The target is the RNA polymerase sigma-70 region 2 domain-containing protein from Poribacteria bacterium.

Target sequence: MTDDQRRDAELVRCILCGDETAFDALYKRHKSRLYGFIVNKIDDRRDAEELTNDTFLKAEEHLHTLQEPEKVLNWMFSIASQLIAGWHRRHKNPVRRKVTPTFTRLKVKPRRLLLSIRLPRNTQ

Starting minibinder: SLPNSELVRRLMNPAIPPAEGRAIFDELTRRLESGKLDFGEDFSAKRAMIKFAKRMEAKAAAQ

A model of the two together, with the target as the first chain:
């Protein structure tokens, strides 16, 4: 086990205990490497930034399922690969001639998905 | 008005009063729409908003 893997394993254990500083540290350690991997495969810098961040969000959501914390980076590459495949499916089968509602006429994924984070209907 | 980083810090507080959290969520949404906040540049804001929304969904479901 390398020193980097040992440090990653420590961060993973801290994240599972709710340590937000550990999540930030893991993100800062690996974001550039994951971004480089993703941007080389989808050739769209804005979407690559979003998929990089989505990789970390998916990883945080499913982190409790990771059996070997020292392998978290390789595991995140597999998550990124799944997201890349999804991105290609959406762009390989272009949404019908763009004859649908206005917000779907763009080829690239519009930022409105990021703005669709919604609160429950509860008021105020 | 408060900088994005301070709004994010407050929104990440799991004990934030729901009305305050909702006001911060709405303000960050306005900043996204106006270009004063970009999730690609401010991942912590995206994460904070998602986590707050999930807390509110869980609270609503418990009612």
């Amino acid at each position: 086990m390398t020193d980097d893997q040992r440090r990653d394993a420590e961060l993973v254990r801290c994240i599972l205990c709710g340590d937000e500083t550990a999540f930030d540290a893991l993100y800062k350690r690996h974001k550039s490497r994951l971004y480089g991997f993703i941007v080389n495969k989808i050739d769209d810098r804005r979407d690559a930034e979003e998929l990089t961040n989505d990789t970390f969000l998916k990883a945080e959501e499913h982190l409790h399922t990771l059996q070997e914390p020292e392998k978290v980076l390789n595991w995140m590459f597999s998550i990124a690969s799944q997201l890349i495949a999804g991105w290609h499916r959406r762009h390989k089968n272009p949404v019908r001639r763009k004859v649908t509602p206005t917000f779907t006429r763009l080829k690239v994924k519009p930022r409105r998905l990021l703005l669709s984070i919604r609160l429950p209907r509860n008021t105020q | 008005s408060l900088p994005n980083s301070e709004l994010v810090r407050r929104l990440m507080n799991p004990a934030i009063p729901p009305a305050e959290g909702r006001a911060i969520f709405d303000e960050l949404t306005r900043r996204l729409e106006s270009g004063k906040l970009d999730f690609g540049e401010d991942f912590s804001a995206k994460r904070a908003m998602i986590k707050f929304a999930k807390r509110m969904e869980a609270k609503a479901a418990a009612q």

Every structure and binding outcome here is a computed prediction, not an experimental measurement.

## Variant 1: R47A

In the starting design, our reference, Arg47 on the binder's third helix forms salt bridges with target Glu20 and Glu60 and lies against Phe23 and Leu57. The R47A variant is predicted to engage the target far less strongly, and it has no reliable pose. Alanine gives up both the charge and the long aliphatic stem, and probably both matter.

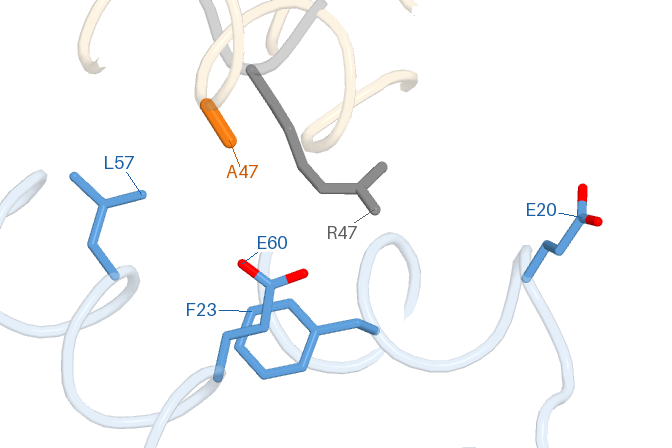
R47A beside target Glu20, Phe23, Leu57 and Glu60, with the old side chain gray, the new one orange and target residues blue. In every panel, a dashed line is a polar contact in that particular model; some don't hold up in repeat predictions, and the text doesn't count them.

## Variant 2: F43R and K46E

On the same helix, Phe43 rests on target Phe23, Tyr27, Asn53 and Leu57, while Lys46 pairs with Asp54 and touches Leu57. The sequence containing F43R and K46E is predicted to bind more loosely. Its placement is uncertain, and either mutation could be responsible: one brings charge to a largely hydrophobic patch, and the other would face an aspartate with a glutamate.

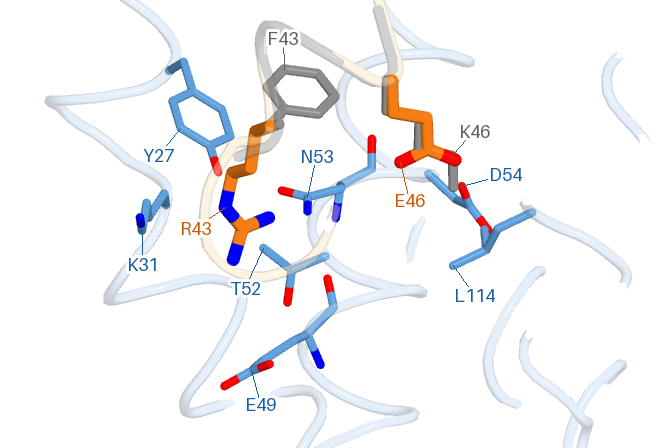
F43R and K46E laid onto the reference pose, near target Tyr27, Asn53 and Asp54.

## Variant 3: R22F and R47K

R22F replaces a second-helix arginine that touches target Leu119 and Gln124, and R47K changes the one bridging Glu20 and Glu60. The pair impairs predicted binding, and no dependable pose emerges. Lysine keeps the charge but may struggle to span two carboxylates as a guanidinium can, though we cannot separate that from R22F.

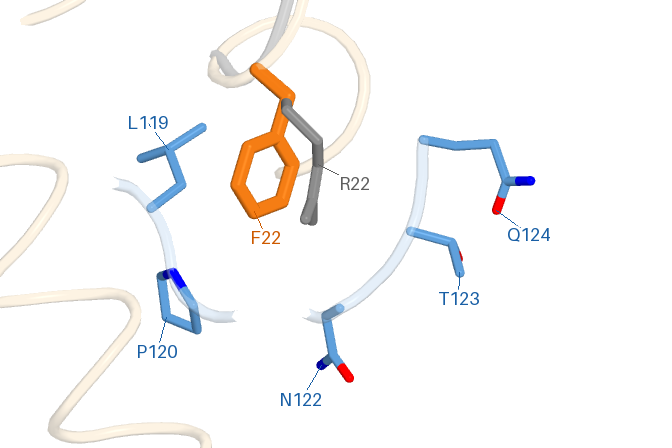
R22F laid onto the reference pose, near target Leu119, Pro120 and Gln124.

## Variant 4: F43G and K54Y

F43G removes the ring lying on target Phe23, Tyr27, Asn53 and Leu57, and K54Y replaces a third-helix lysine that only grazes Glu61. This variant's modelled grip is far looser than before, with no settled pose. I suspect the glycine, which would leave a hollow and destabilize the helix, but K54Y may contribute.

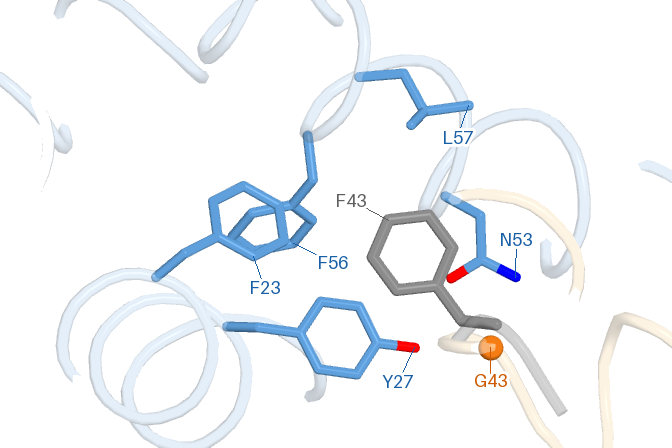
F43G laid onto the reference pose, against target Phe23, Tyr27, Asn53, Phe56 and Leu57.

## Variant 5: K54E

Now Lys54, at the fringe of the interface by target Glu61, changes alone. According to the prediction, K54E makes the binder worse at holding the target. The pose is too uncertain to read, but repulsion from this acidic surface is plausible, since charges interact without close contact.

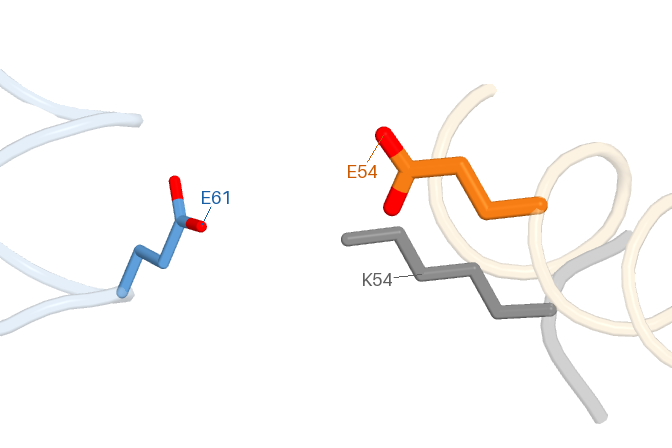
K54E and target Glu61.

## Variant 6: S5T and K51H

Ser5, in the first helix, has no lasting target contact, while Lys51, in the third, forms a salt bridge with target Glu60. Here S5T and K51H raise predicted binding by a large margin, and this becomes the reference.

His51 hydrogen-bonds to Glu60, and Thr5 stays clear of the target. The binder shifts, so that its Phe39 leaves Ile117 for Tyr35, Glu49 and Thr52. The shorter, stiffer histidine may favor this seating, although neither mutation is tested alone.

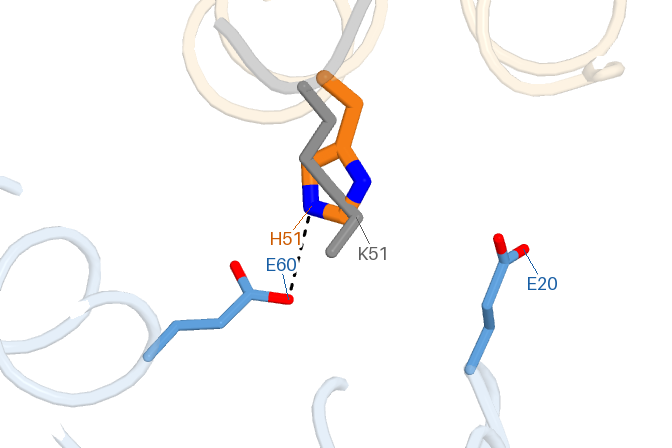
K51H with target Glu20 and Glu60.

## Variant 7: R22W

Binder Arg22 now leans on target Leu119. The R22W variant is predicted to engage the target far less strongly than the reference. Trp22 finds no steady partner, and the binder moves. Its Phe25 reaches Leu106 and Lys54 pairs with Glu61, but Phe39 loses Tyr35, Glu49 and Thr52. Perhaps the bulky indole is incompatible with the previous seating.

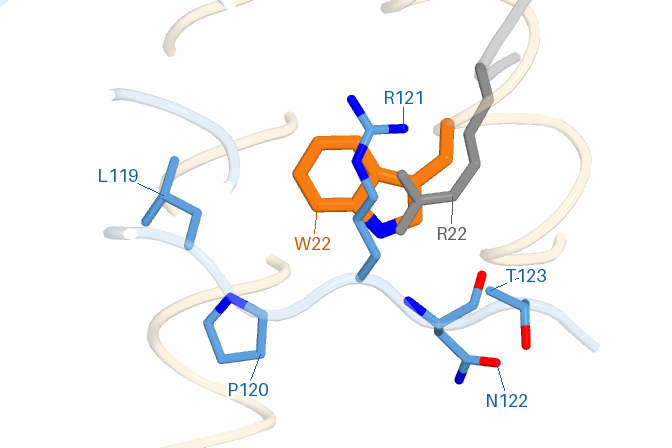
R22W beside target Leu119, Pro120 and Arg121.

## Variant 8: F25L and L32F

In the binder's second helix, Phe25 contacts target Ile117 and Leu119, and Leu32 contacts Phe103. The sequence containing F25L and L32F is expected to bind more loosely. In the altered pose, Leu25 just brushes Pro110 and Phe32 has no consistent contact. Both remain hydrophobic, so shape seems to matter at one or both positions.

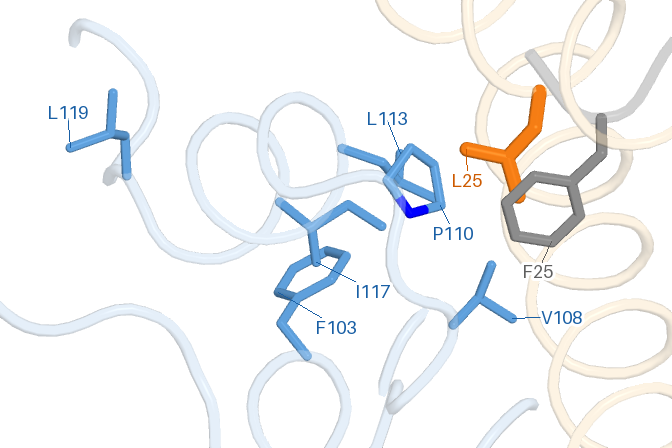
F25L among target Phe103, Pro110, Ile117 and Leu119.

## Variant 9: R47I and A60G

Arg47 pairs with target Glu60 and lies on Phe23 and Leu57, while Ala60, late in the third helix, touches Pro120. Together R47I and A60G severely impair predicted binding, leaving no trustworthy pose. Glycine may weaken the helix, but the result echoes R47A and suggests that hydrophobic bulk cannot replace the arginine's reach and charge.

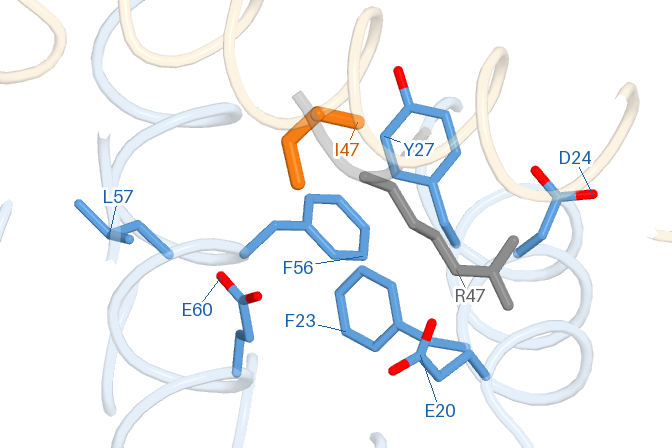
R47I with target Glu20, Phe23, Leu57 and Glu60.

## Variant 10: F39M

Phe39, at the start of the third helix, contacts target Tyr35, Glu49, Thr52 and Asn53, and its backbone hydrogen-bonds to Asn53. The F39M variant's computed grip is tighter than before, so it becomes the reference.

Met39 keeps Glu49, Thr52 and the backbone bond, but lets go of Tyr35. As the pose adjusts, binder Phe25 meets Arg118, Leu32 meets Leu113, and Glu33 makes a main-chain hydrogen bond with Arg111. A flexible hydrophobic side chain probably lets the binder settle more easily than a rigid ring does.

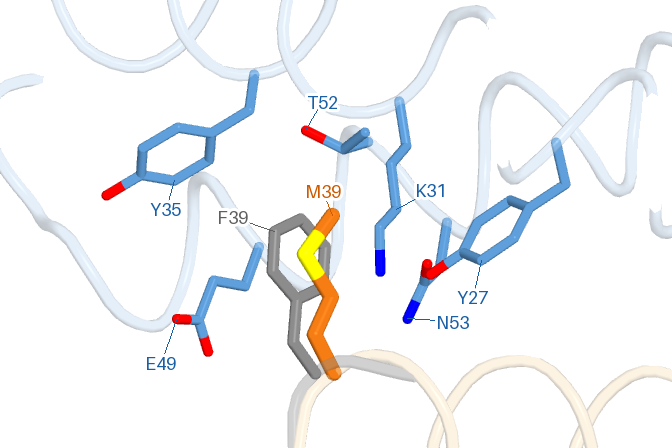
F39M beside target Tyr35, Glu49, Thr52 and Asn53.

## Variant 11: F25Q and H51R

Phe25 lies along target Ile117, Arg118 and Leu119, and His51 hydrogen-bonds to Glu60. According to the prediction, F25Q and H51R make the binder worse at holding the target.

In the shifted pose, Arg51 bridges Glu20 and Glu60, and Arg47 gains Asp24. However, Gln25 has no stable partner, and binder Leu32, Glu33 and Gly35 lose Leu113, Arg111 and Arg46, respectively. The new salt bridges apparently do not cover these losses, though neither mutation can be blamed alone.

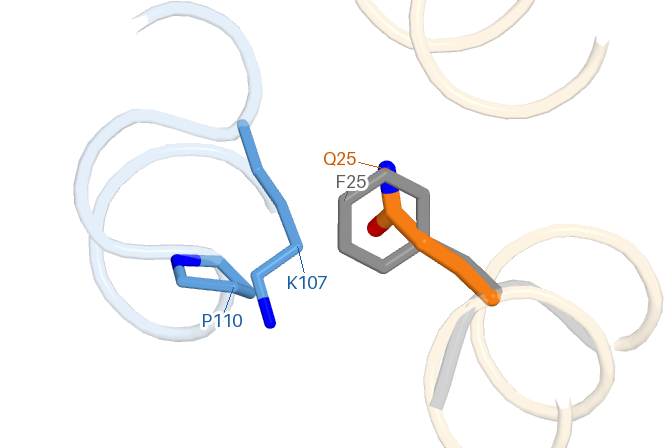
F25Q near target Lys107 and Pro110, with the old binder laid onto the new pose.

## Variant 12: F43N

Phe43 still covers target Phe23, Tyr27, Asn53 and Leu57. Here F43N lowers predicted binding sharply, and the binder cannot be placed reliably. As a single mutation, this establishes the position's importance in the model. A small polar amide presumably cannot cover the surface that the ring buries.

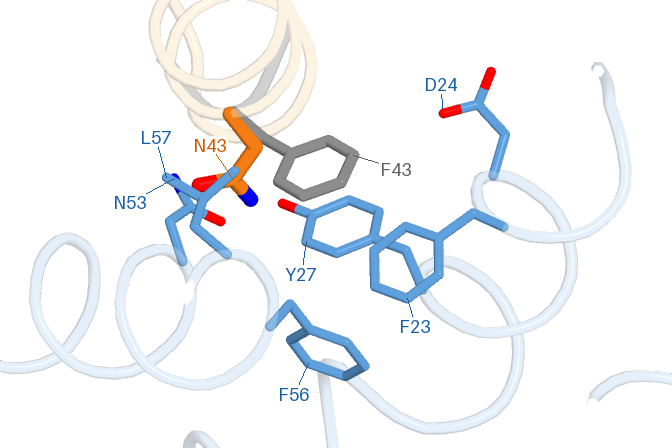
F43N laid onto the reference pose, against target Phe23, Tyr27, Asn53 and Leu57.

## Variant 13: E57R

Glu57, in the third helix, makes only glancing contact with target Pro120. The E57R variant is predicted to engage the target about as strongly as the reference, which stays. Arg57 rests on Pro120 and hydrogen-bonds to the backbones of Ser116 and Arg118, while binder Glu33 loses Arg111 and Lys46 loses Ile117. Gains and losses may simply cancel.

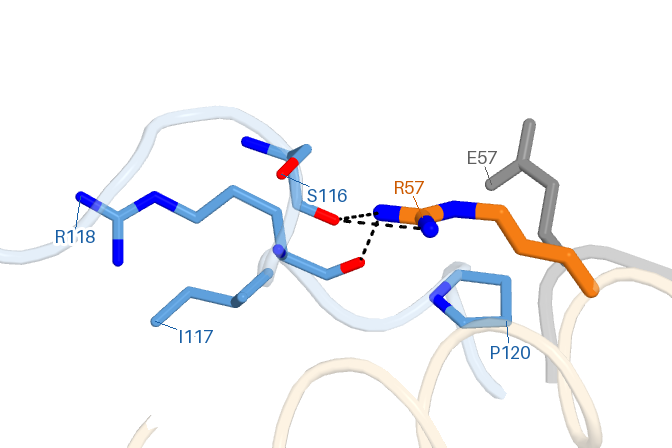
E57R with target Ser116, Ile117, Arg118 and Pro120.

## Variant 14: R22Y and E57L

Binder Arg22 contacts target Leu119, and Glu57 skims Pro120. The sequence containing R22Y and E57L binds with essentially unchanged predicted tightness, and is not kept.

Tyr22 lies on Leu119 and Arg121 and hydrogen-bonds to the Pro120 backbone, Leu57 rests on Pro120, and binder Asp26 pairs with Arg121. The shift costs the Arg118, Leu113 and Arg111 contacts that came with F39M. Position 22 can evidently take an aromatic ring in this context, perhaps because tyrosine is smaller than tryptophan and offers a hydroxyl.

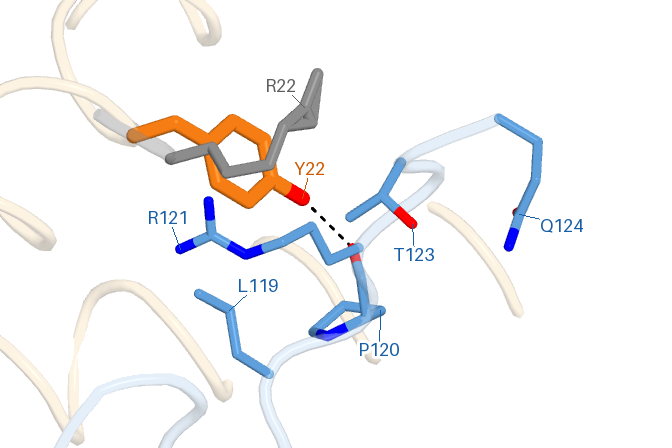
R22Y beside target Leu119, Pro120 and Arg121.

## Variant 15: I50K

Ile50, midway along the third helix, touches target Leu57 and Ile117. I50K leaves predicted binding about where it was, and the reference stands. Lys50 forms a salt bridge with Glu61 and a hydrogen bond to the Leu57 backbone, and binder His51 settles against Glu60. Polar contacts seem to compensate for the hydrophobic ones given up.

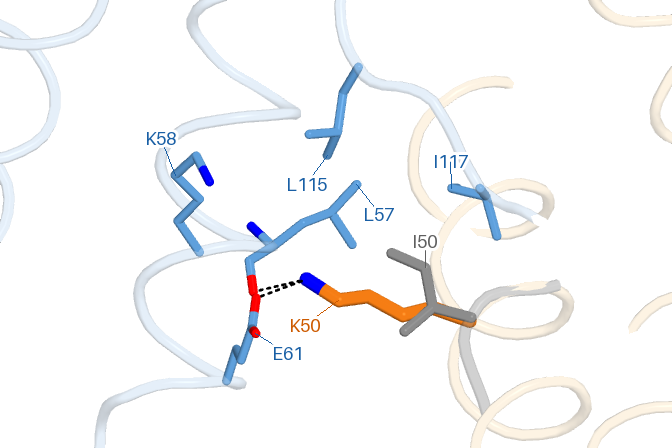
I50K with target Leu57, Glu61 and Ile117.

## Variant 16: G40S and D42S

Early in the third helix, Gly40 scarcely reaches target Tyr27, while Asp42 hydrogen-bonds to Asn53 but sits near the like-charged Glu50. With G40S and D42S, the modelled grip is tighter than before, and both are carried forward.

Ser40 hydrogen-bonds to Lys31, which Met39 now also touches, and Ser42 only brushes Asn53. Binder Phe25 loses Arg118, and Glu33 loses Arg111. The gain could come from the new hydrogen bond, from relieving the repulsion, or from both.

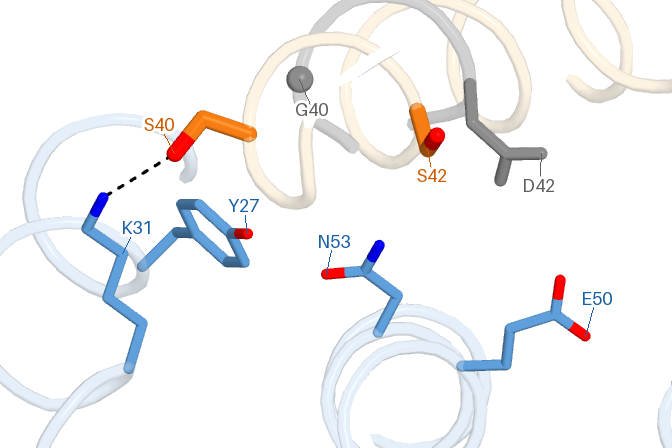
G40S and D42S with target Tyr27, Lys31, Glu50 and Asn53.

## Variant 17: G35S and M39E

Gly35, in the loop before the third helix, lightly touches target Arg46. Met39 lies against Lys31, Glu49 and Thr52, its backbone bonded to Tyr27 and Asn53. According to the prediction, G35S and M39E make the binder far worse at holding the target.

The pose shifts, and Ser35 has no regular contact. Glu39 pairs with Lys31 but loses the other partners, and Ser40 loses its bond to Lys31. A carboxylate probably fits poorly beside Glu49, though the loop may also need its glycine.

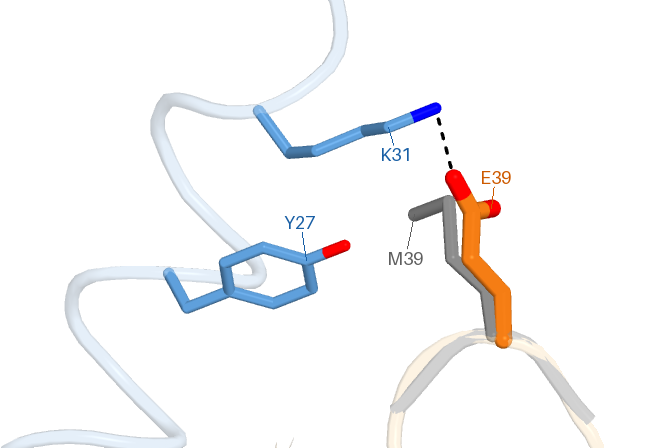
M39E near target Tyr27 and Lys31, with the old binder laid onto the new pose.

## Variant 18: F43S and Q63V

Phe43 now contacts target Phe56 as well as Phe23, Tyr27, Asn53 and Leu57, and the binder's terminal Gln63 touches Gln124. Here F43S and Q63V lower predicted binding steeply, with no credible pose. Given F43N, losing the ring is the likelier cause, although Q63V is not tested separately.

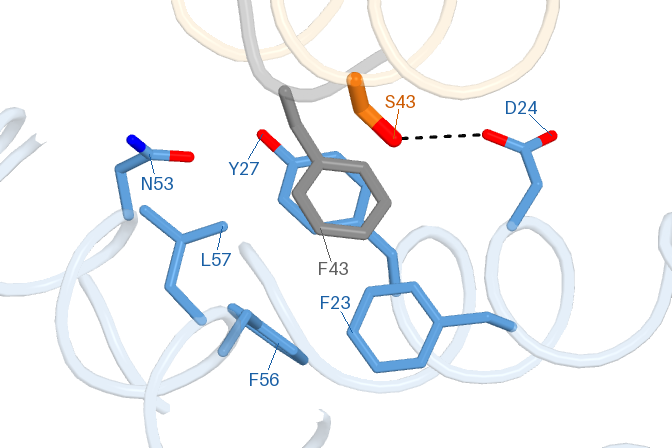
F43S with target Phe23, Tyr27, Asn53, Phe56 and Leu57.

## What the target wants

The best design is variant 16, which carries S5T, F39M, G40S, D42S and K51H. It has a confidently modelled interface and is predicted to bind far better than the start.

Final sequence: SLPNTELVRRLMNPAIPPAEGRAIFDELTRRLESGKLDMSESFSAKRAMIHFAKRMEAKAAAQ

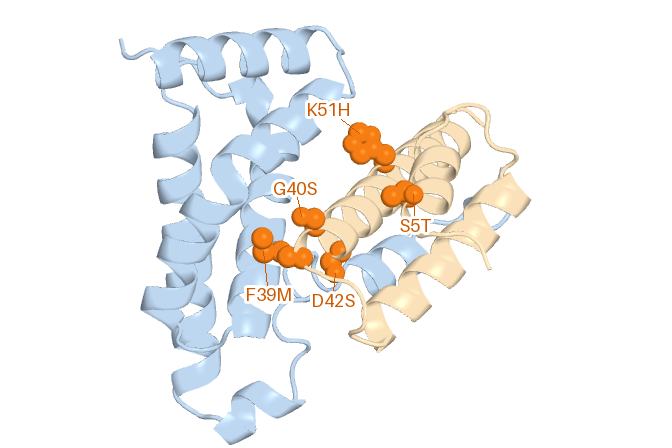
The final complex, with the target pale blue, the binder pale orange and side chains that differ from the start as orange spheres.

The predictions favor an interface carried by the binder's third helix. Position 43 wants a large hydrophobic ring over target Phe23, Tyr27, Phe56 and Leu57. Position 47 wants arginine, with its stem on Phe23 and Leu57 and its charge between Glu20 and Glu60. Every variant changing either residue fares worse.

Around these anchors, the models favor flexible methionine at 39, small neutral serines at 40 and 42 near target Lys31 and Glu50, and histidine at 51 facing Glu60, though the serines and histidine enter only through double mutants. Lys46 and Ile50 add packing on Leu57. Position 50 also tolerates lysine, and 57 tolerates arginine.

The predictions argue against tryptophan at 22 and glutamate at 54 and, less certainly, against acids at 39, 42 or 46, which lie near target carboxylates. Extra salt bridges and new contacts with the target's C-terminal stretch are no guarantee of better predicted binding, especially when they come at the expense of existing packing.